Nanobody variants against a LytTr DNA-binding domain

The surface covered by this nanobody lay along an exposed strand of the target and took in the neighboring loops, the N-terminal stretch and a small part of a helix. The target was a LytTr DNA-binding domain-containing protein from Spirosomataceae, possibly only one domain of it. All structures and effects on binding described here were computed, and none has been tested by experiment.

Target sequence: MTRTKYPESKEILCLQADVNYTIFHLIGGRKMISSSTLKRYVESPNFKSFLQINRGTLVNPNYIRKVISIGNQKHIILNNGQEVLVSRRRLTVLDNLKN

Starting nanobody (VHH): QVQLVESGGGLVQAGGSLRLSCAVSGRSKNLKTMGWFRQAPGKEREFVAGINKNTGYAYVADSAKGRFTISRDNAKNSVYLQMDSLKPEDTALYYCAASTKELTDDGPLLFFVDYWGQGTQVTVSS

Co-folded model of the target and the binder:
């Protein structure tokens, strides 16, 4: 019997909430869809090192290429080119990133 | 390389039936799971049904259980969604999806989507 397992953390760029589902954005442009909400993964020890940069996005900091400012907003650019807004309430999660 | 083409959508009265088809073209030998997702206006895409091509093991989402049946015809490289007792809330764009991994529900249901179709519209009038 072959079972689908969760991708390893090193394969995951970010998790995004999709109403009733969570989308895992993987290296190589692939996706996995989970029937669980983002909250499950935010609370999981397996994702303790990931950063929740807005209500709907949990990011693997190892794949943050850079942080940019546009006006008084900050955006994260991931290694795959995705741009994700950092909510104003969560700007302090960026304080722990290595330069 | 792999293309998924849906057909069979349309307008139907509540209580009616439709049969959706998804034909696979291209290099399909590594596909292990096919399924259907749907996206209603103003809502996000949600899982409807999936089937393992080799074993025929099938799973239907709770919202469609008892009304929808997924089946496969490996000789025609096709997957079907029979939709009975349709309701206005079933109105959506229905997408065929395919994976090189088997469908599993060890914990949350996980469906690795490697390929998407373009979608076929289903509209159920009251």
């Amino acid at each position: 019997m072959t079972r689908t397992k969760y991708p390893e953390s090193k394969e995951i760029l970010c998790l995004q909430a999709d109403v009733n589902y969570t989308i895992f954005h993987l290296i190589g442009g692939r996706k996995m869809i989970s029937s669980s909400t983002l909250k499950r993964y935010v609370e999981s020890p397996n994702f303790k090192s990931f950063l929740q940069i807005n209500r709907g996005t949990l990011v693997n900091p190892n794949y943050i290429r850079k942080v940019i400012s546009i006006g008084n907003q900050k955006h994260i650019i991931l290694n795959n080119g995705q741009e994700v807004l950092v909510s104003r309430r969560r700007l302090t999660v960026l304080d722990n990133l290595k330069n | 390389q792999v293309q998924l083409v849906e057909s069979g959508g349309g307008l139907v009265q509540a209580g009616g039936s439709l049969r959706l088809s998804c034909a696979v073209s291209g290099r399909s030998k590594n596909l292990k799971t096919m399924g259907w997702f749907r996206q209603a206006p103003g809502k996000e895409r949600e899982f409807v049904a999936g089937i393992n091509k080799n074993t025929g093991y099938a799973y239907v989402a709770d919202s469609a259980k008892g009304r929808f049946t997924i089946s496969r015809d490996n000789a025609k490289n096709s997957v079907y969604l029979q939709m009975d007792s349709l309701k206005p809330e079933d109105t959506a764009l229905y997408y065929c999806a395919a994976s090189t991994k088997e469908l599993t529900d060890d914990g949350p249901l996980l469906f690795f989507v490697d390929y998407w179709g373009q979608g076929t519209q289903v509209t159920v009038s009251s």

Residues are numbered sequentially along each chain, not by an antibody scheme. In the starting model, the binder's CDR3 loop ran beside the target strand, with the backbones of Leu109, Phe111 and Val113 hydrogen-bonded to the target's Ser35, Ile33 and Lys31, respectively. The binder's framework also took part, with Phe37 and Trp116 against the target's Ile33 and Phe47 against its Tyr21. Each variant was made from the best design so far and compared with it.

The first variant modeled had tyrosine in place of Val113, and it was predicted to impair binding. Valine had shared a backbone hydrogen bond with the target's Lys31. Tyrosine could in principle do the same, but the variant could not be placed reliably on the target, so the cause was unclear. Valine stayed.

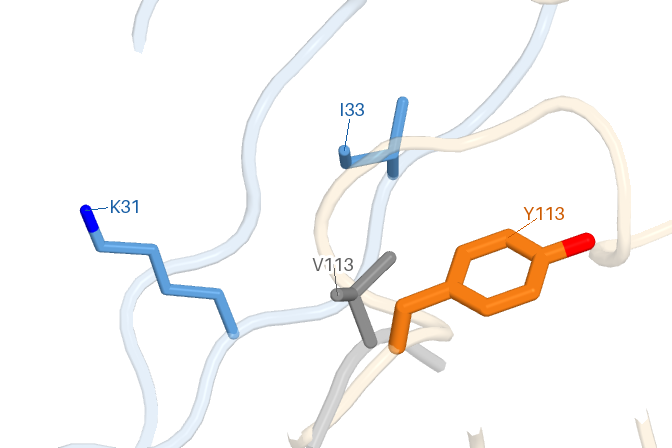
Tyrosine in place of Val113, laid onto the earlier pose near the target's Lys31 and Ile33, with the old side chain gray, the new one orange and target residues blue. In every panel, a dashed line is a polar contact in that particular model; the text goes by what most predictions agree on, which may be fewer bonds.

With isoleucine in place of Glu102, the binder was predicted to bind less tightly. This CDR3 glutamate had no consistent contact with the target, and the variant had no dependable pose, so contacts did not explain the loss. Swapping a charge for a hydrophobic side chain may have disturbed the loop itself. Glutamate was kept.

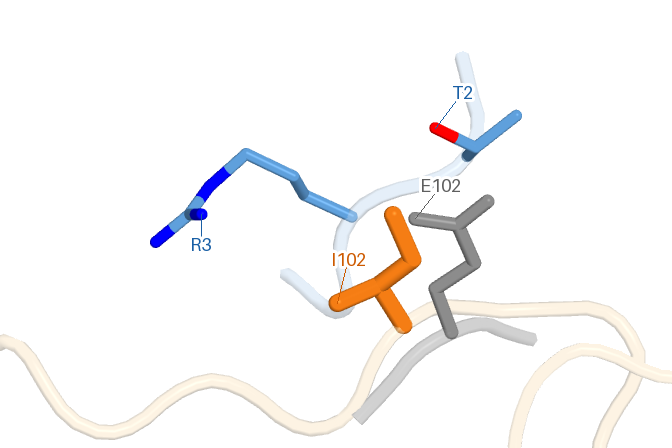
Isoleucine in place of Glu102, with the target's Thr2 and Arg3.

Should the binder carry glycine in place of Phe112, its affinity was predicted to fall. The phenylalanine ring had rested on the target's Leu26 and Met32, and without it the pose became uncertain. Glycine would leave this hydrophobic patch uncovered and make the backbone more flexible, both plausible costs. The edit was dropped.

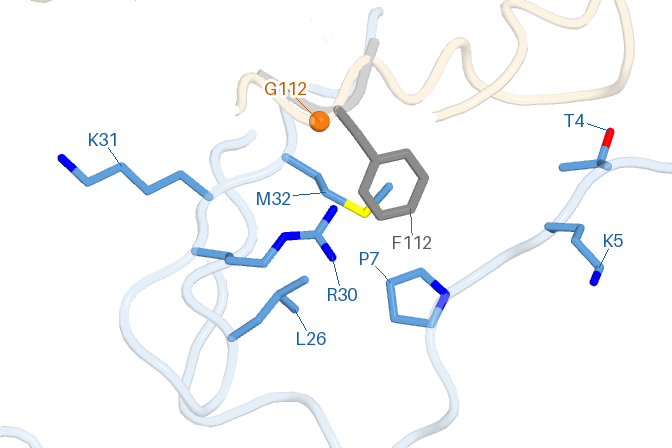
Glycine in place of Phe112, with target residues including Leu26 and Met32.

Tyrosine in place of Phe112 appeared in the model to enhance binding. The ring still covered the target's Leu26 and Met32, but the residue now also reached Thr4 and Pro7 and formed a hydrogen bond to the backbone of Lys5. The added hydroxyl probably supplied a polar anchor without sacrificing hydrophobic contact. This became the best design so far.

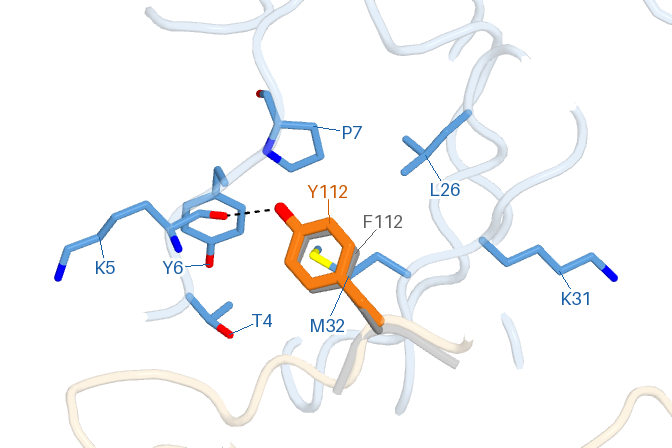
Tyrosine in place of Phe112, with the target's Thr4, Lys5, Pro7, Leu26 and Met32.

With tyrosine in place of Phe111, the binder was expected to bind far less tightly. Phenylalanine had paired through its backbone with the target's Ile33, whereas the variant found no reliable position. That bond does not involve the side chain, so it offered no direct explanation; perhaps the hydroxyl had no room or no partner here. Phenylalanine remained.

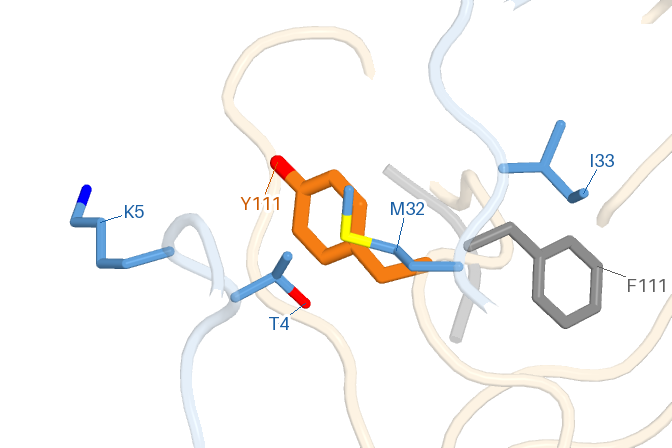
Tyrosine in place of Phe111, laid onto the earlier pose near the target's Met32 and Ile33.

Given aspartate in place of Leu110, the binder's predicted affinity fell steeply. Leucine had nestled among the target's Thr4, Lys5, Tyr6, Met32 and Ser34, and no trustworthy pose remained after the edit. Burying a carboxylate beside methionine and an aromatic ring means stripping away its water, a likely reason for the loss. Leucine was retained.

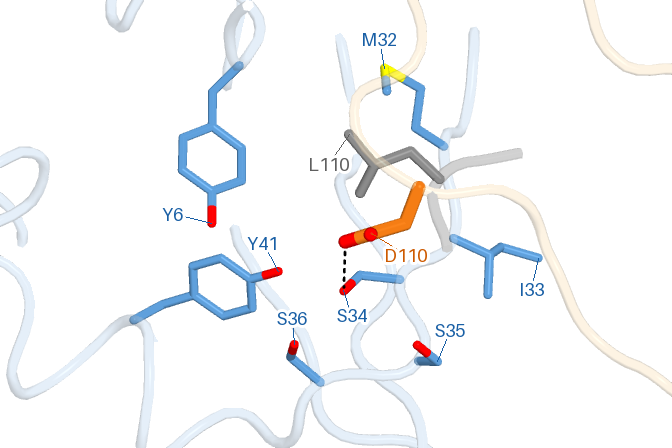
Aspartate in place of Leu110, with target residues including Tyr6, Met32 and Ser34.

Another variant had histidine in place of Tyr112, which appeared in the model to impair binding severely. Tyrosine had stretched from the target's Leu26 and Met32 to the backbone of its Lys5, while the histidine variant could not be positioned with confidence. The smaller, more polar ring was probably a poor cover for the hydrophobic patch. Tyrosine stayed.

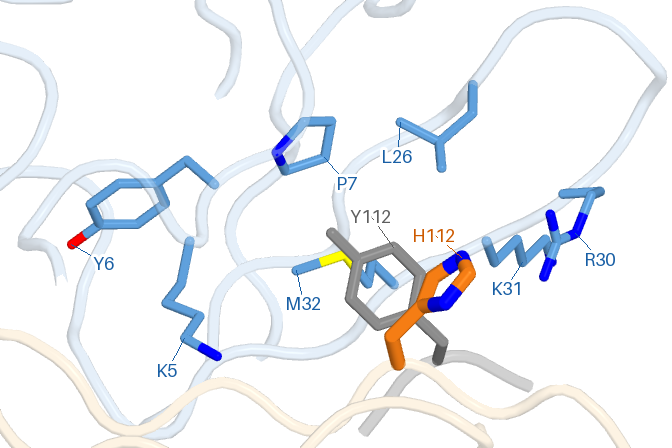
Histidine in place of Tyr112, with the target's Lys5, Pro7, Leu26 and Met32.

With isoleucine in place of Val113, the binder was predicted to bind more tightly. The backbone bond to the target's Lys31 persisted, and the side chain now touched Ile33. Isoleucine shares valine's strand-friendly branching and has an extra carbon, which likely added hydrophobic contact while preserving the pairing. The edit was carried forward.

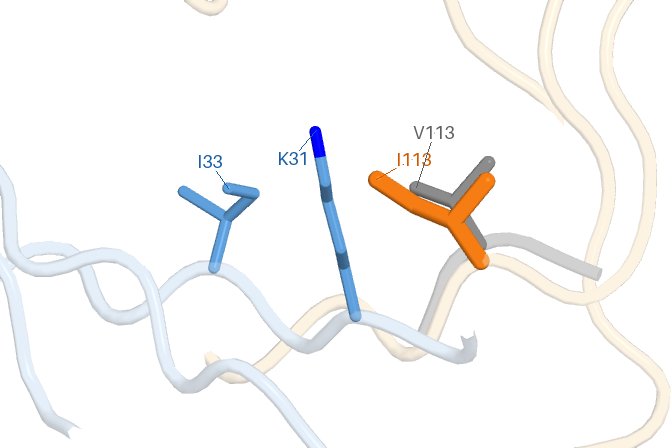
Isoleucine in place of Val113, with the target's Lys31 and Ile33.

Should the binder carry histidine in place of Tyr59, isoleucine in place of Leu110 and arginine in place of Tyr112, its affinity was expected to fall sharply. Tyr59, in CDR2, had only grazed the target's Tyr21 and Ser35, but Leu110 and Tyr112 had both lain against its Met32. The variant had no reliable pose. Reshaping one of that pair and charging the other may have spoiled the fit, though no single edit could be blamed. None was kept.

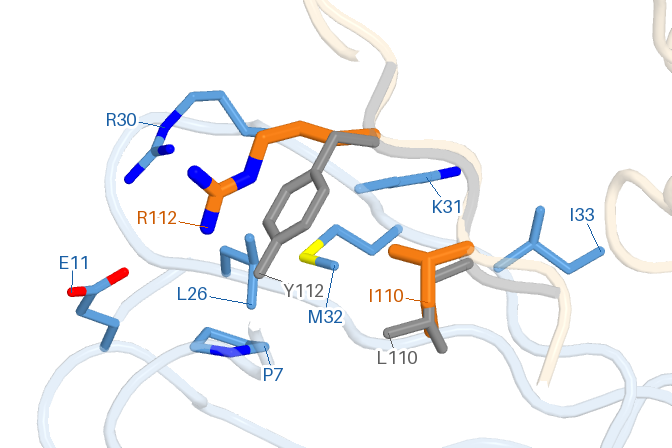
Isoleucine in place of Leu110 and arginine in place of Tyr112, with target residues including Leu26, Arg30 and Met32.

Modeled together, tyrosine in place of Leu103, tyrosine in place of Thr104 and alanine in place of Pro108 appeared to enhance binding. Neither Leu103 nor Thr104 had engaged the target consistently. Now Tyr103 lay along the target's Thr4 to Pro7 and against Met32, while Tyr104 touched Arg3 and made a backbone hydrogen bond with Thr4. Ala108 only brushed the target's Ser36 and Arg40, where proline had sat firmly.

The pose also shifted. The binder's Phe47 gained a backbone hydrogen bond to the target's Tyr21, and its Tyr112 lost the bond to Lys5. Wider coverage of the target's N-terminal stretch was a plausible source of the gain, but the edits could not be credited separately. All three entered the best design so far.

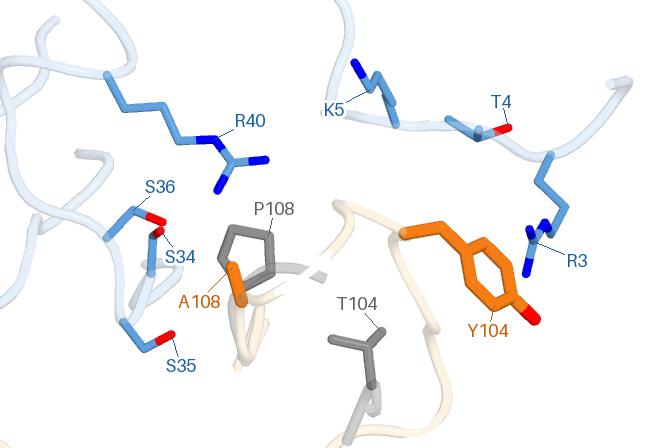
Alanine in place of Pro108 and tyrosine in place of Thr104, with the target's Arg3, Thr4, Ser36 and Arg40.

With phenylalanine in place of Ile113, the binder was predicted to bind more tightly. The backbone bond to the target's Lys31 survived, but the ring made no steady contact of its own. Instead, the binder's Phe37 took over the packing against Lys31, and its Tyr59 and Val60 gained contacts with the target's Asn20, while the binder's Tyr103 and Tyr104 let go of Thr4. The benefit may therefore have come from reseating the nanobody. Tyrosine had fared badly here earlier, which could reflect either its hydroxyl or the different loop around it. Phenylalanine was carried forward.

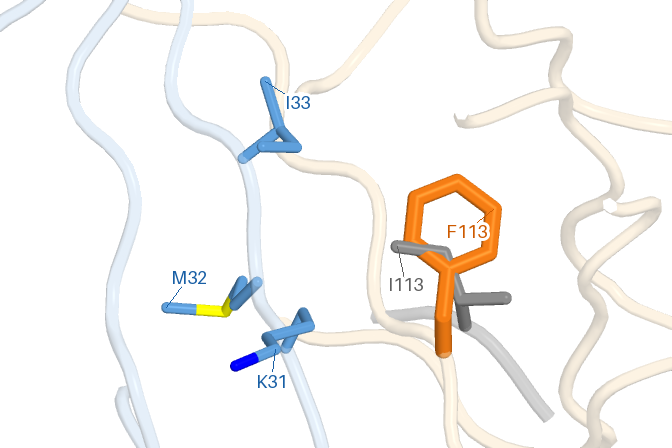
Phenylalanine in place of Ile113, with the target's Lys31, Met32 and Ile33.

With isoleucine in place of Leu109, the computed affinity dropped. Both residues made the same backbone hydrogen bonds to the target's Ser35, and contacts elsewhere were both gained and lost, leaving the result unexplained. Branching closer to the backbone may have suited this part of the loop less well. Leucine stayed.

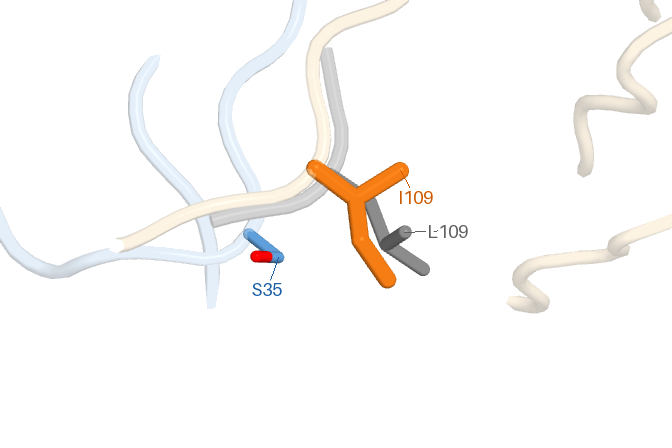
Isoleucine in place of Leu109, with the target's Ser35.

Serine in place of Asp106 appeared in the model to leave binding about the same. Aspartate had only skimmed the target's Thr2 to Thr4 and Arg40, whereas serine formed hydrogen bonds with Thr4 and Arg40. Meanwhile, the backbones of the binder's Val60 and Asp62 lost their bonds to the target's Asn20, so gains and losses may have canceled. The edit was not adopted.

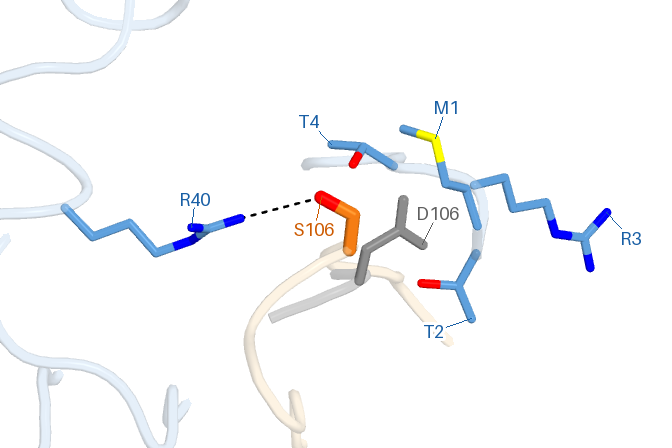
Serine in place of Asp106, with target residues including Thr4 and Arg40.

With leucine in place of Tyr112, the binder was expected to bind about as tightly. By this stage tyrosine lay against the target's Arg30 and Met32 and hydrogen-bonded to Arg30. Leucine made only light contact with Leu26, Lys31 and Met32. The position may have mattered less once the binder's Tyr103 also covered Met32, at least for a hydrophobic replacement. Tyrosine was retained.

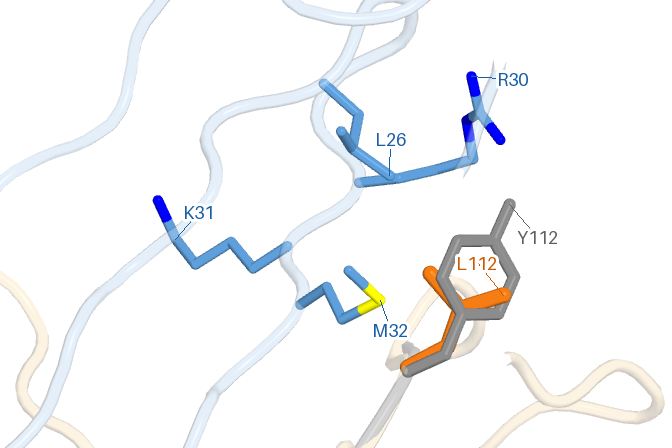
Leucine in place of Tyr112, with the target's Leu26, Arg30, Lys31 and Met32.

Should the binder carry valine in place of Asp105, leucine in place of Ala108 and histidine in place of Leu109, its affinity was predicted to fall a long way. Aspartate had formed a salt bridge with the target's Arg40 and hydrogen bonds with Tyr6 and Tyr41; valine merely rested against Lys5 and Tyr6. Leu108 gained contact with the target's Ser36 and Arg40, and His109 kept only part of the bonding to Ser35. Losing the aspartate's polar network was a likely cause, although that edit was never modeled alone. All three were discarded.

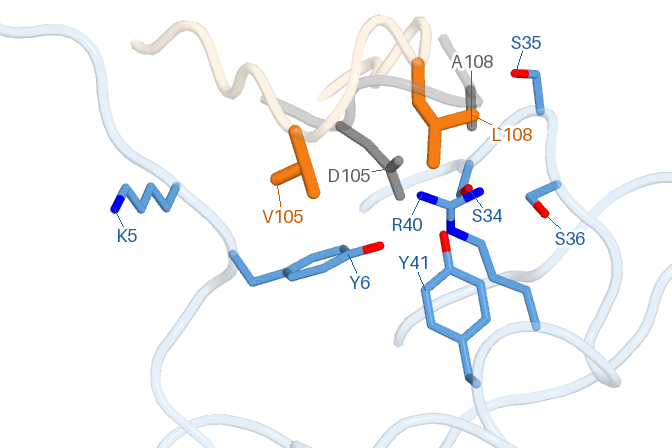
Valine in place of Asp105 and leucine in place of Ala108, with the target's Tyr6, Ser36, Arg40 and Tyr41.

A variant with phenylalanine in place of Tyr104 was predicted to leave binding essentially unaffected. Either residue paired through its backbone with the target's Lys5, which suggested that the hydroxyl contributed little. Tyrosine stayed.

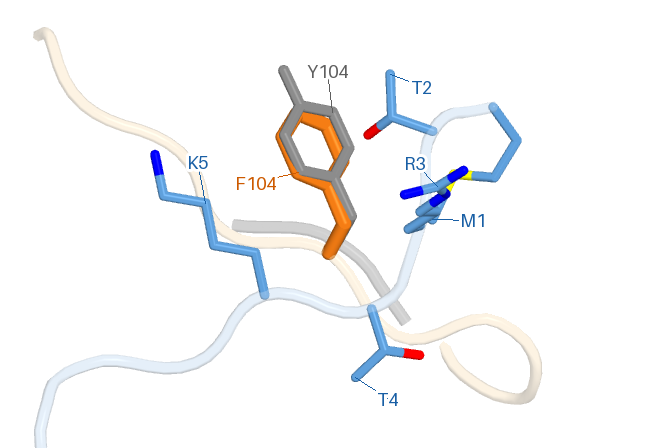
Phenylalanine in place of Tyr104, with the target's Met1 to Lys5.

The best design overall carried tyrosine in place of each of Leu103, Thr104 and Phe112, alanine in place of Pro108 and phenylalanine in place of Val113. Its interface was modeled with confidence, and it was predicted to bind far better than the starting nanobody.

Final nanobody: QVQLVESGGGLVQAGGSLRLSCAVSGRSKNLKTMGWFRQAPGKEREFVAGINKNTGYAYVADSAKGRFTISRDNAKNSVYLQMDSLKPEDTALYYCAASTKEYYDDGALLFYFDYWGQGTQVTVSS

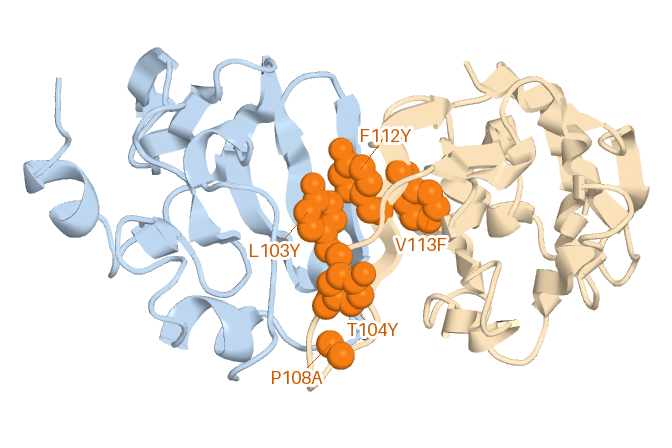
The final complex, with the target pale blue, the binder pale orange and the side chains that differ from the start as orange spheres.

Overall, the predictions favored a binder whose residues 109, 111 and 113 paired through their backbones with the target's Ser35, Ile33 and Lys31. The preferred side chains were leucine at 109, phenylalanine at 111 and a hydrophobic residue larger than valine at 113, ultimately phenylalanine. Around the target's Met32, they favored leucine at binder position 110 and tyrosine at 112, where leucine served equally well in the reworked loop. That loop covered the target's N-terminal stretch with Tyr103 and either tyrosine or phenylalanine at 104, and set an acidic Asp105 against the target's Arg40, Tyr6 and Tyr41. Outside CDR3, the binder's Phe37, Phe47 and Trp116 offered aromatic surfaces to the target's Lys31, Ile33 and Tyr21, while Tyr59, Val60 and Asp62 hydrogen-bonded to its Asn20.

The predictions weighed against a negative charge at binder position 110, glycine or histidine at 112, isoleucine at 102 or 109, and tyrosine at 111 or, at least in the starting loop, at 113. They also disfavored the combinations that put arginine at 112 or removed the charge at 105.